The nanobody in this walk-through covers a patch on a glutaredoxin domain-containing protein where a helix meets neighbouring loops. The helix mixes charged and hydrophobic side chains, and the loop that follows it offers a methionine and exposed backbone.

Target sequence: MEVNVYSIPTCAWCEKLKTWMKKKKISFIEHDLTESDSARDEMIEKSHQMATPVTIVKFFEEKEEDGEIIKTLVKENVVVGFEEKKLEAALKEE

Starting nanobody: EVQLVESGGGLVQAGGSLRLSCVASGIPLSELFLAWYRQPPGNERDWVATITGTRRFYADSVKGRFTVSRDNAKNTLYLQMNSLEPEDTATYYCWDLLRGIWGQGTLVTVSS

Every structure and binding outcome here comes from computation, not from experiment. Residues are numbered sequentially along each chain, not by an antibody scheme.

At the start, the binder's Phe33, Ala35, Tyr37, Thr50 and Leu97 surround target Met50, while its CDR2, one of three variable loops, lies along the helix. Each round makes one replacement in the running best, initially the starting nanobody.

## Round 1: F33I

Binder Phe33, in CDR1, rests against target Arg40, Met43, Ile44 and Met50. Scoring F33I suggests much poorer predicted binding, so Phe33 stays.

Isoleucine reaches only Arg40 and Met50, and binder Leu97 loses touch with target Ala51 and Thr52. A new hydrogen bond from the backbone of binder Leu98 to target Thr10 apparently cannot make up for the missing ring.

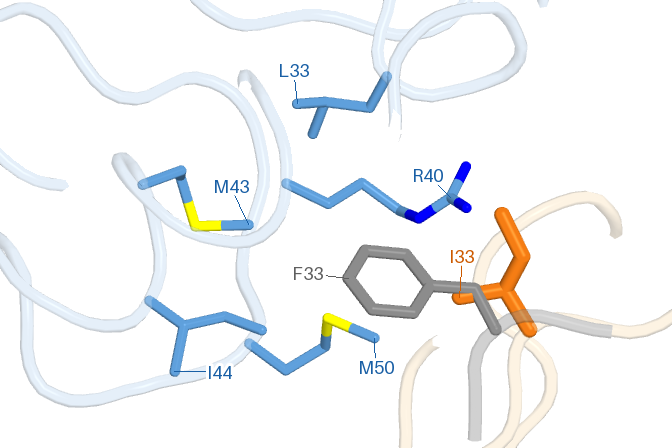
F33I beside target Arg40, Met43, Ile44 and Met50, with the old side chain gray, the new one orange and the target's residues blue. These views use one predicted model apiece and draw its polar contacts as dashes; the text counts only contacts that most of the models share.

## Round 2: L98F

Binder Leu98, in CDR3, touches target Thr34. Applied to the running best, L98F is predicted to favor binding, and it is carried forward.

Phenylalanine keeps Thr34 and extends to target Ile8, Leu33 and Arg40, while binder Arg55 gains contact with target Asp41. The broad ring probably buries surface that leucine leaves open.

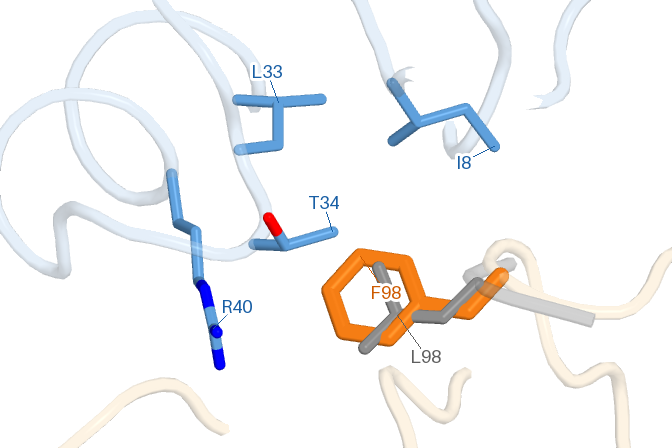
L98F with target Ile8, Leu33, Thr34 and Arg40.

## Round 3: F33M

In the running best, binder Phe33 contacts target Arg40, Ile44 and Met50. The F33M variant is predicted to bind the target worse and is dropped.

Methionine meets the same residues, although binder Thr52 parts from target Arg40. A flexible chain may fill this space less snugly than a flat ring, even with the same neighbours.

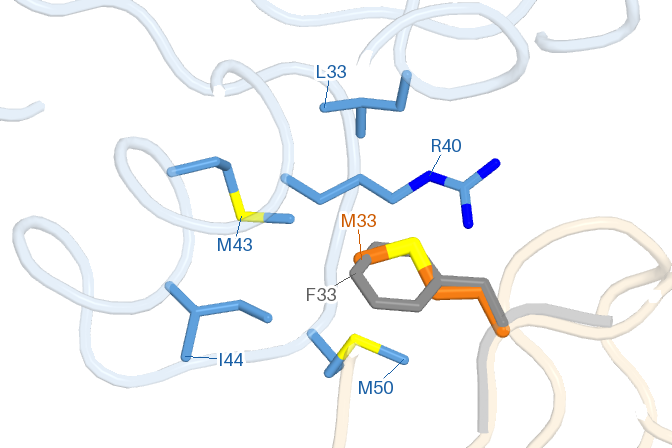
F33M near target Arg40, Met43, Ile44 and Met50.

## Round 4: L97F

Binder Leu97, in CDR3, lies against target Met50, Ala51 and Thr52. Scoring L97F suggests far weaker modelled binding, and leucine is retained.

The ring adds target Leu33, and binder Trp95 now leans on Met50. However, binder Tyr37 loses both its packing and its hydrogen bond to Met50, and binder Trp47 loses target His48. The extra bulk seems to disturb how the framework meets this loop.

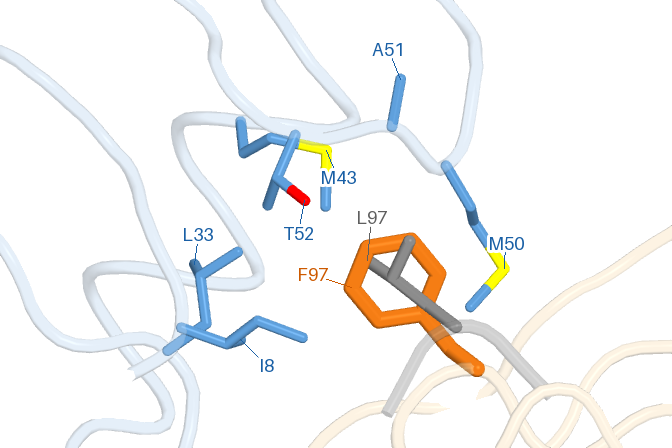
L97F with target Leu33, Met50, Ala51 and Thr52.

## Round 5: F33R

This replacement puts a positive charge where binder Phe33 meets target Arg40, Ile44 and Met50. Applied to the running best, F33R is expected to disfavor binding strongly, and it is rejected.

The complex cannot be modelled reliably, so there are no new contacts to read. Burying a charge among hydrophobic groups, beside another arginine, is plausibly costly.

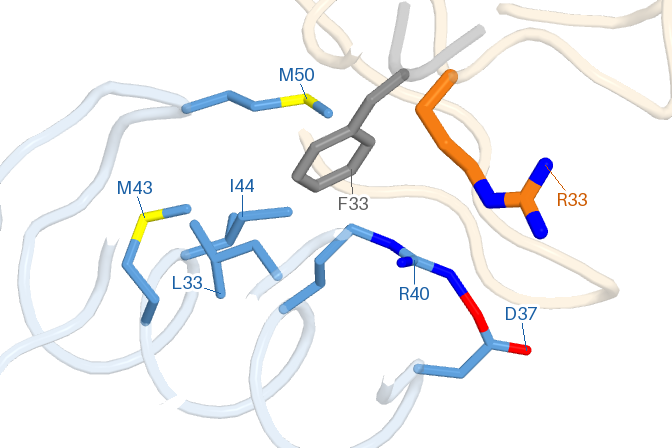
F33R near target Asp37, Arg40, Ile44 and Met50.

## Round 6: L32Q

Binder Leu32, in CDR1, only grazes target Arg40. The L32Q variant is predicted to bind about as well, leaving the running best unchanged.

Glutamine lies against Arg40 and hydrogen-bonds to it. Binder Phe33 trades target Ile44 for Ile8, Leu33 and Thr34, while binder Tyr37 and Trp47 lose packing with target Met50 and Ile44, respectively. Gains and losses appear to cancel.

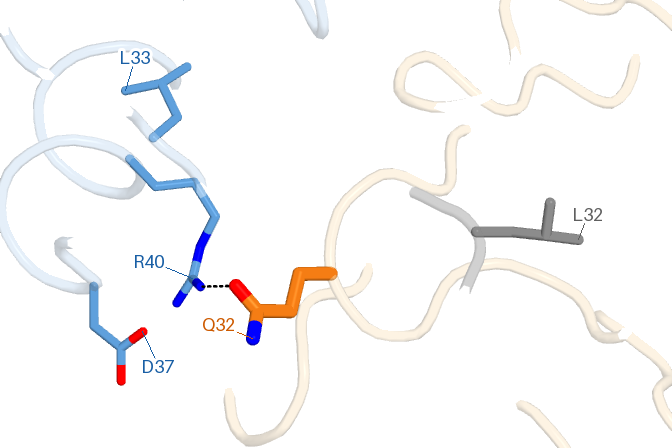
L32Q with target Leu33, Asp37 and Arg40, the old binder overlaid on the new pose.

## Round 7: F57M

Binder Phe57, in CDR2, covers Asp41, Ile44 and Glu45 on the target helix. Scoring F57M suggests essentially unchanged predicted binding, so Phe57 remains.

Methionine holds Asp41 and Ile44 but gives up Glu45, and binder Thr52 loses target Arg40. A sizeable hydrophobic side chain seems sufficient here, with or without a ring.

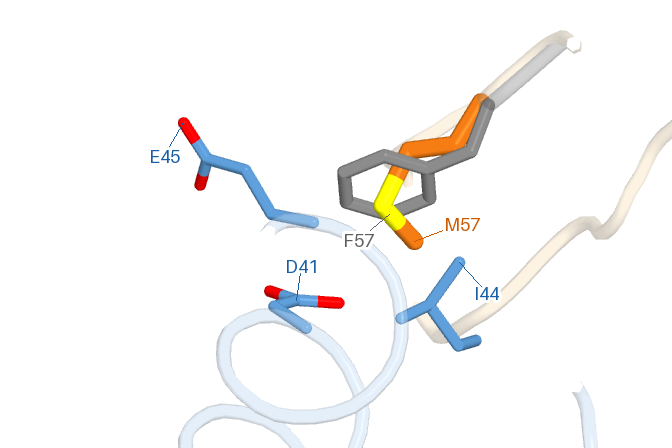
F57M with target Asp41, Ile44 and Glu45.

## Round 8: F33Y

This replacement adds a hydroxyl to binder Phe33, whose ring touches target Arg40, Ile44 and Met50. Applied to the running best, F33Y sharply disfavors computed binding and is discarded.

No dependable bound arrangement emerges, so contacts cannot explain the result. The hydroxyl may lack room or a hydrogen-bonding partner.

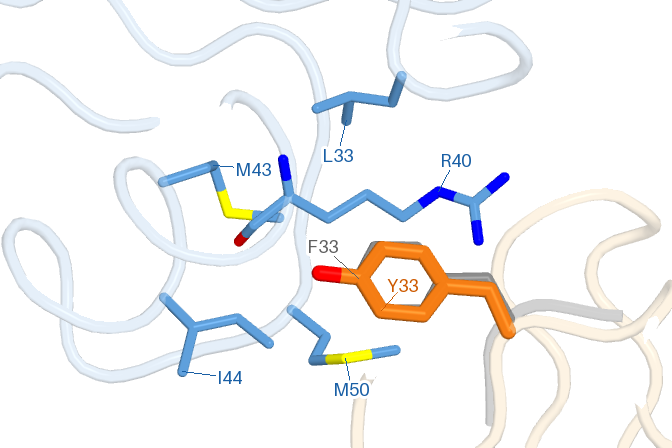
F33Y near target Arg40, Met43, Ile44 and Met50.

## Round 9: F57N

A small polar amide takes the place of binder Phe57, which spans target Asp41, Ile44 and Glu45. The F57N variant is predicted to bind far worse and is not kept.

Asparagine touches only Ile44. Set beside the tolerated methionine, this suggests that the position needs enough nonpolar bulk to cover the helix.

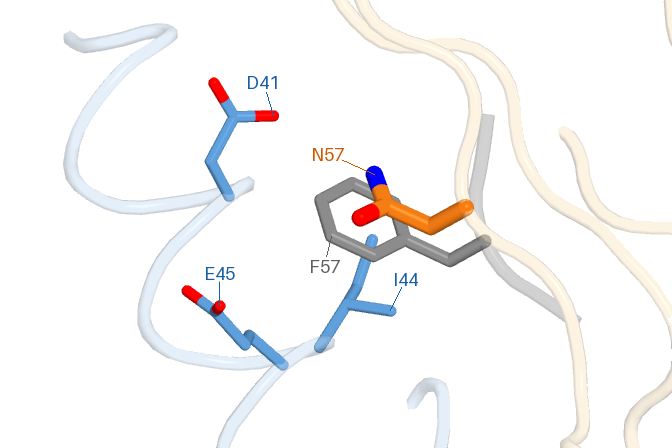
F57N beside target Asp41, Ile44 and Glu45.

## Round 10: L97M

A longer, unbranched chain replaces binder Leu97 against target Met50, Ala51 and Thr52. Scoring L97M suggests much poorer modelled binding, so Leu97 stays.

Methionine adds target Met43, but binder Tyr37 loses its packing on Met50 and binder Thr52 loses target Arg40. Binder Trp95, which hydrogen-bonds to the Met50 backbone in the running best, now merely rests against that residue. As with phenylalanine, longer reach seems to unsettle the neighbours.

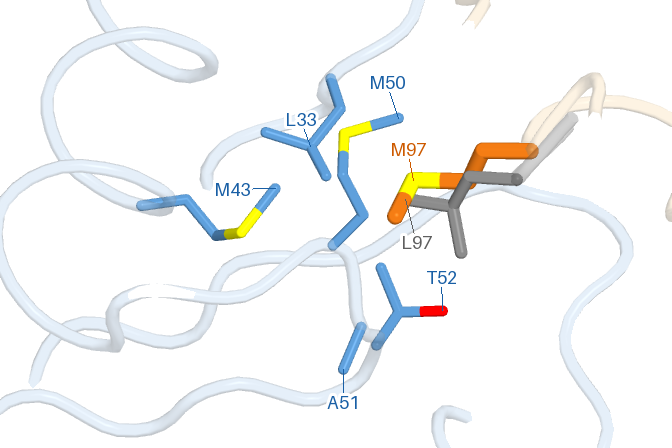
L97M with target Met43, Met50, Ala51 and Thr52.

## Round 11: F98N

Binder Phe98 spreads across target Ile8, Leu33, Thr34 and Arg40. Applied to the running best, F98N is predicted to disfavor binding heavily, and Phe98 is retained.

Asparagine keeps only Thr34. Binder Leu97 picks up Ile8, but binder Tyr37 loses packing on target Met50, and binder Trp95 swaps its hydrogen bond there for simple contact. Losing the ring's coverage is the likeliest cause.

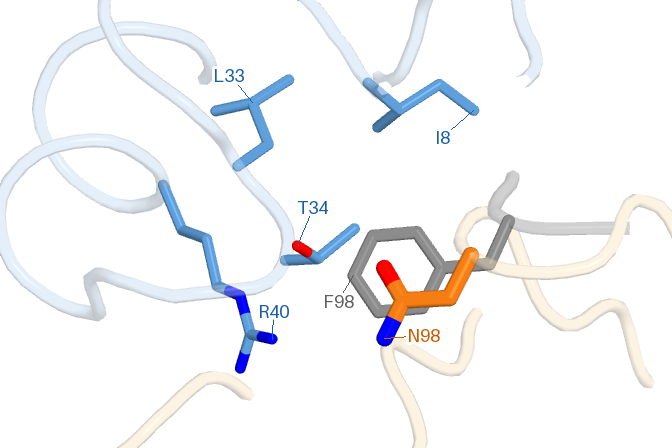
F98N near target Ile8, Leu33, Thr34 and Arg40.

## Round 12: L97I

Binder Leu97, touching target Met50, Ala51 and Thr52, becomes its isomer. The L97I variant is expected to bind much worse and is dropped.

Isoleucine misses target Thr52, and the binder's own Thr52 and Arg55 lose packing with target Arg40 and Asp41, respectively. Since size is unchanged, shape probably matters: isoleucine branches closer to the backbone.

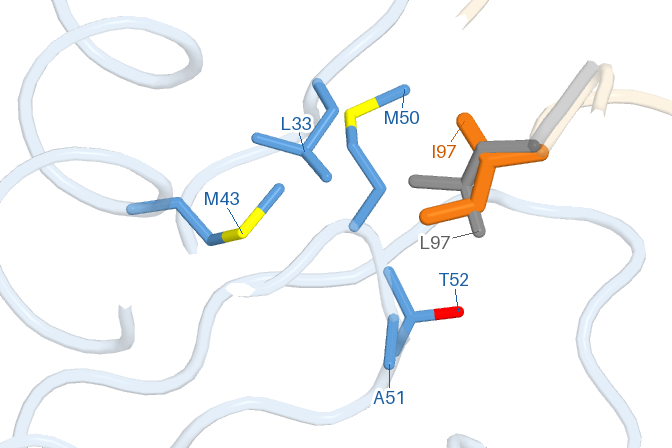
L97I beside target Met50, Ala51 and Thr52.

## Round 13: L97V

This replacement shortens binder Leu97 where it meets target Met50, Ala51 and Thr52. Scoring L97V suggests a large fall in predicted binding, and the running best stands.

Valine reaches only Met50. The CDR2 contacts lost with isoleucine go again, as does the hydrogen bond from binder Trp95 to the Met50 backbone. Valine appears too short to span the loop.

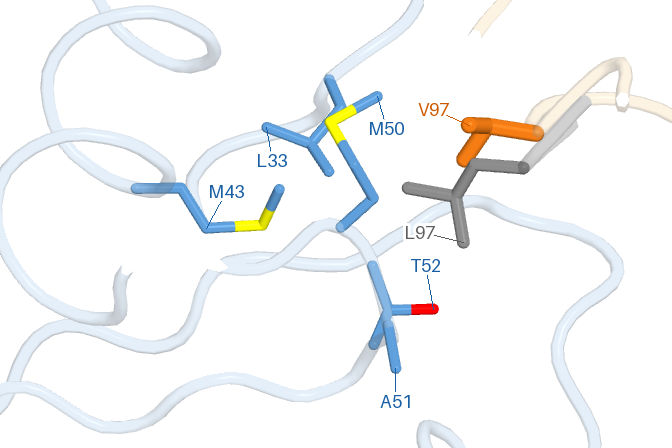
L97V with target Met50, Ala51 and Thr52.

## Round 14: F98I

A branched hydrophobic side chain replaces binder Phe98 against target Ile8, Leu33, Thr34 and Arg40. Applied to the running best, F98I strongly disfavors modelled binding and is rejected.

Like leucine and asparagine, isoleucine touches only Thr34. Binder Leu97 again gains Ile8, and binder Trp95 exchanges its hydrogen bond to target Met50 for packing. Hydrophobicity without the ring's reach seems insufficient.

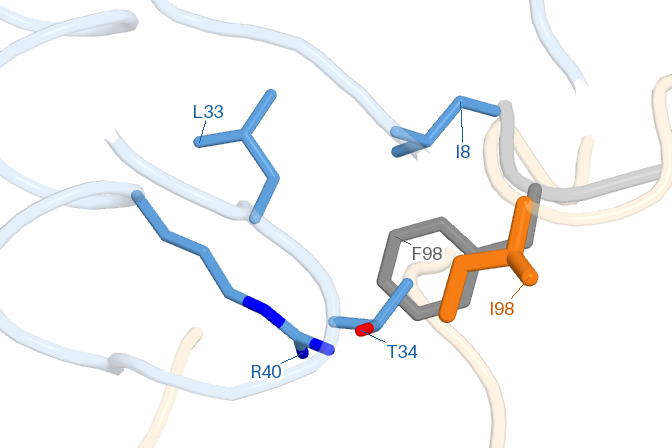
F98I beside target Ile8, Leu33, Thr34 and Arg40.

## Round 15: A35S

Binder Ala35, in CDR1, sets its methyl group against target Met50. The A35S variant is predicted to bind far worse, so alanine stays.

Serine still touches Met50, but binder Trp95 loses its hydrogen bond to that residue's backbone, and binder Thr52 loses target Arg40. A hydroxyl must shed water to enter a largely nonpolar pocket, which may explain the cost.

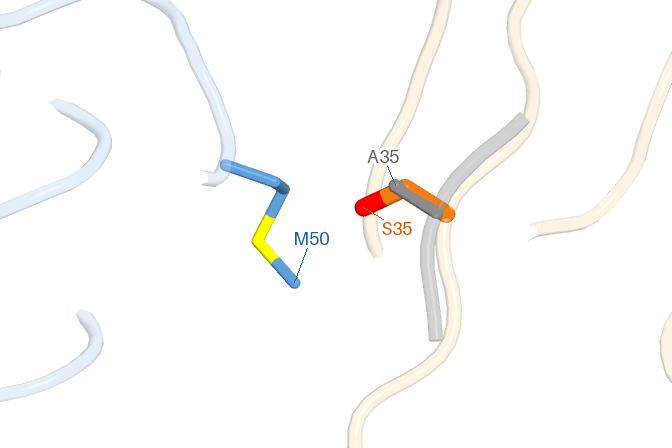
A35S with target Met50.

## Round 16: G53R

Binder Gly53, in CDR2, makes only glancing contact with target Asp37. Applied to the running best, G53R is predicted to favor binding, and it is carried forward alongside L98F.

Arginine lies against Asp37 and forms a salt bridge with it. Binder Thr54 gains a hydrogen bond to target Asp41, although binder Thr52 leaves target Arg40. The gain probably comes from pairing with an acidic group that glycine has no side chain to reach.

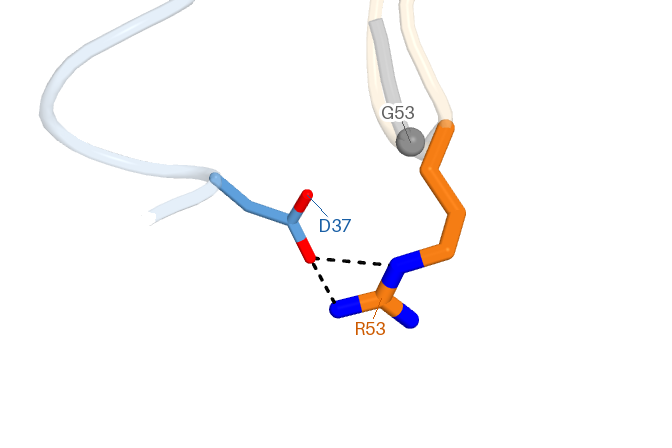
G53R with target Asp37.

## Round 17: R55K

Binder Arg55, in CDR2, touches target Asp41 and forms a salt bridge with target Glu45. Scoring R55K suggests about the same predicted binding, and Arg55 remains.

Lysine keeps the Asp41 contact but loses the bridge. That pairing may contribute little, or a positive charge near the acidic residues may be enough.

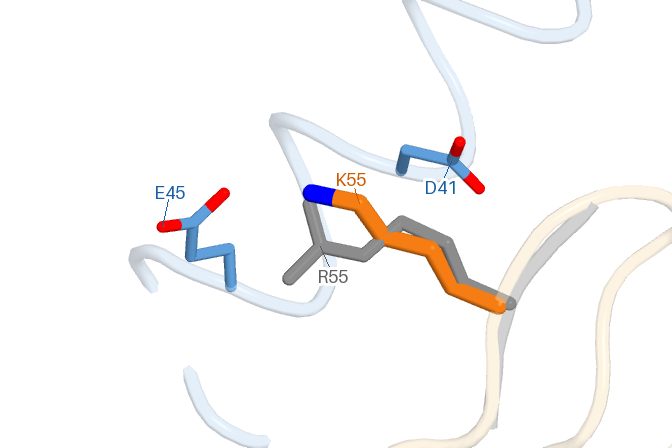
R55K with target Asp41 and Glu45.

## Round 18: L97F

This replacement returns with Arg53 now in the binder, whose Leu97 still contacts target Met50, Ala51 and Thr52. The L97F variant is again predicted to bind far worse and is discarded.

The ring adds target Leu33, but binder Tyr37 loses its hydrogen bond to target Gln49 and its packing on Met50. Binder Trp95 also loses its hydrogen bond to the Met50 backbone. The change in CDR2 apparently does nothing to relieve crowding here.

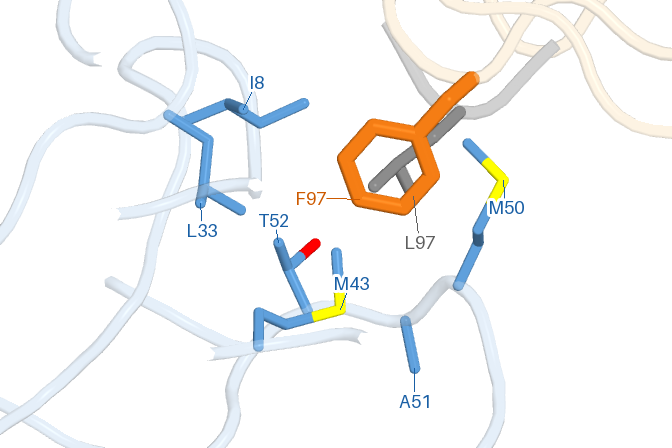
L97F near target Leu33, Met50, Ala51 and Thr52.

## What the predictions favor

The best design overall carries L98F and G53R. It is predicted to bind far better than the starting nanobody, and its interface is modelled with confidence.

Final nanobody: EVQLVESGGGLVQAGGSLRLSCVASGIPLSELFLAWYRQPPGNERDWVATITRTRRFYADSVKGRFTVSRDNAKNTLYLQMNSLEPEDTATYYCWDLFRGIWGQGTLVTVSS

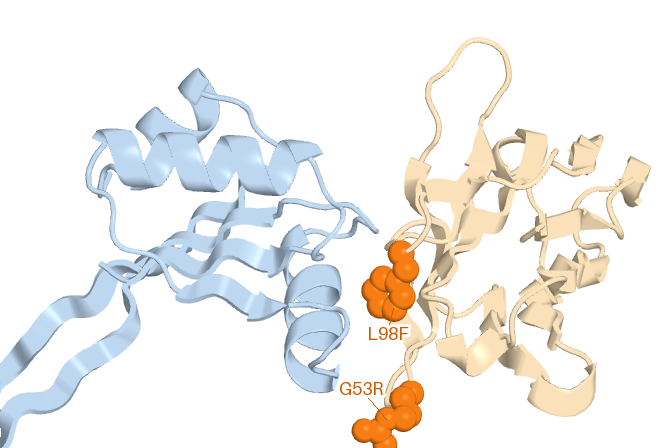
The whole final complex, with the target pale blue, the binder pale orange and the side chains changed by G53R and L98F as orange spheres.

The predictions favor a closely fitted pocket around target Met50. On the binder, that means phenylalanine at 33, alanine at 35 and leucine at 97, with Tyr37 and Trp95 hydrogen-bonding to the Met50 backbone. Avoid polar or charged groups at 33, a hydroxyl at 35, and even conservative changes of shape at 33 or 97.

Around that core, the predictions favor side chains that reach further across the target: an aromatic ring at binder position 98 over target Ile8, Leu33, Thr34 and Arg40, and arginine at binder position 53 opposite target Asp37. Binder position 57 accepts phenylalanine or methionine, and 55 accepts arginine or lysine. Avoid a small polar residue at 57 or losing the ring at 98, and weigh any added contact against what it disturbs around target Met50.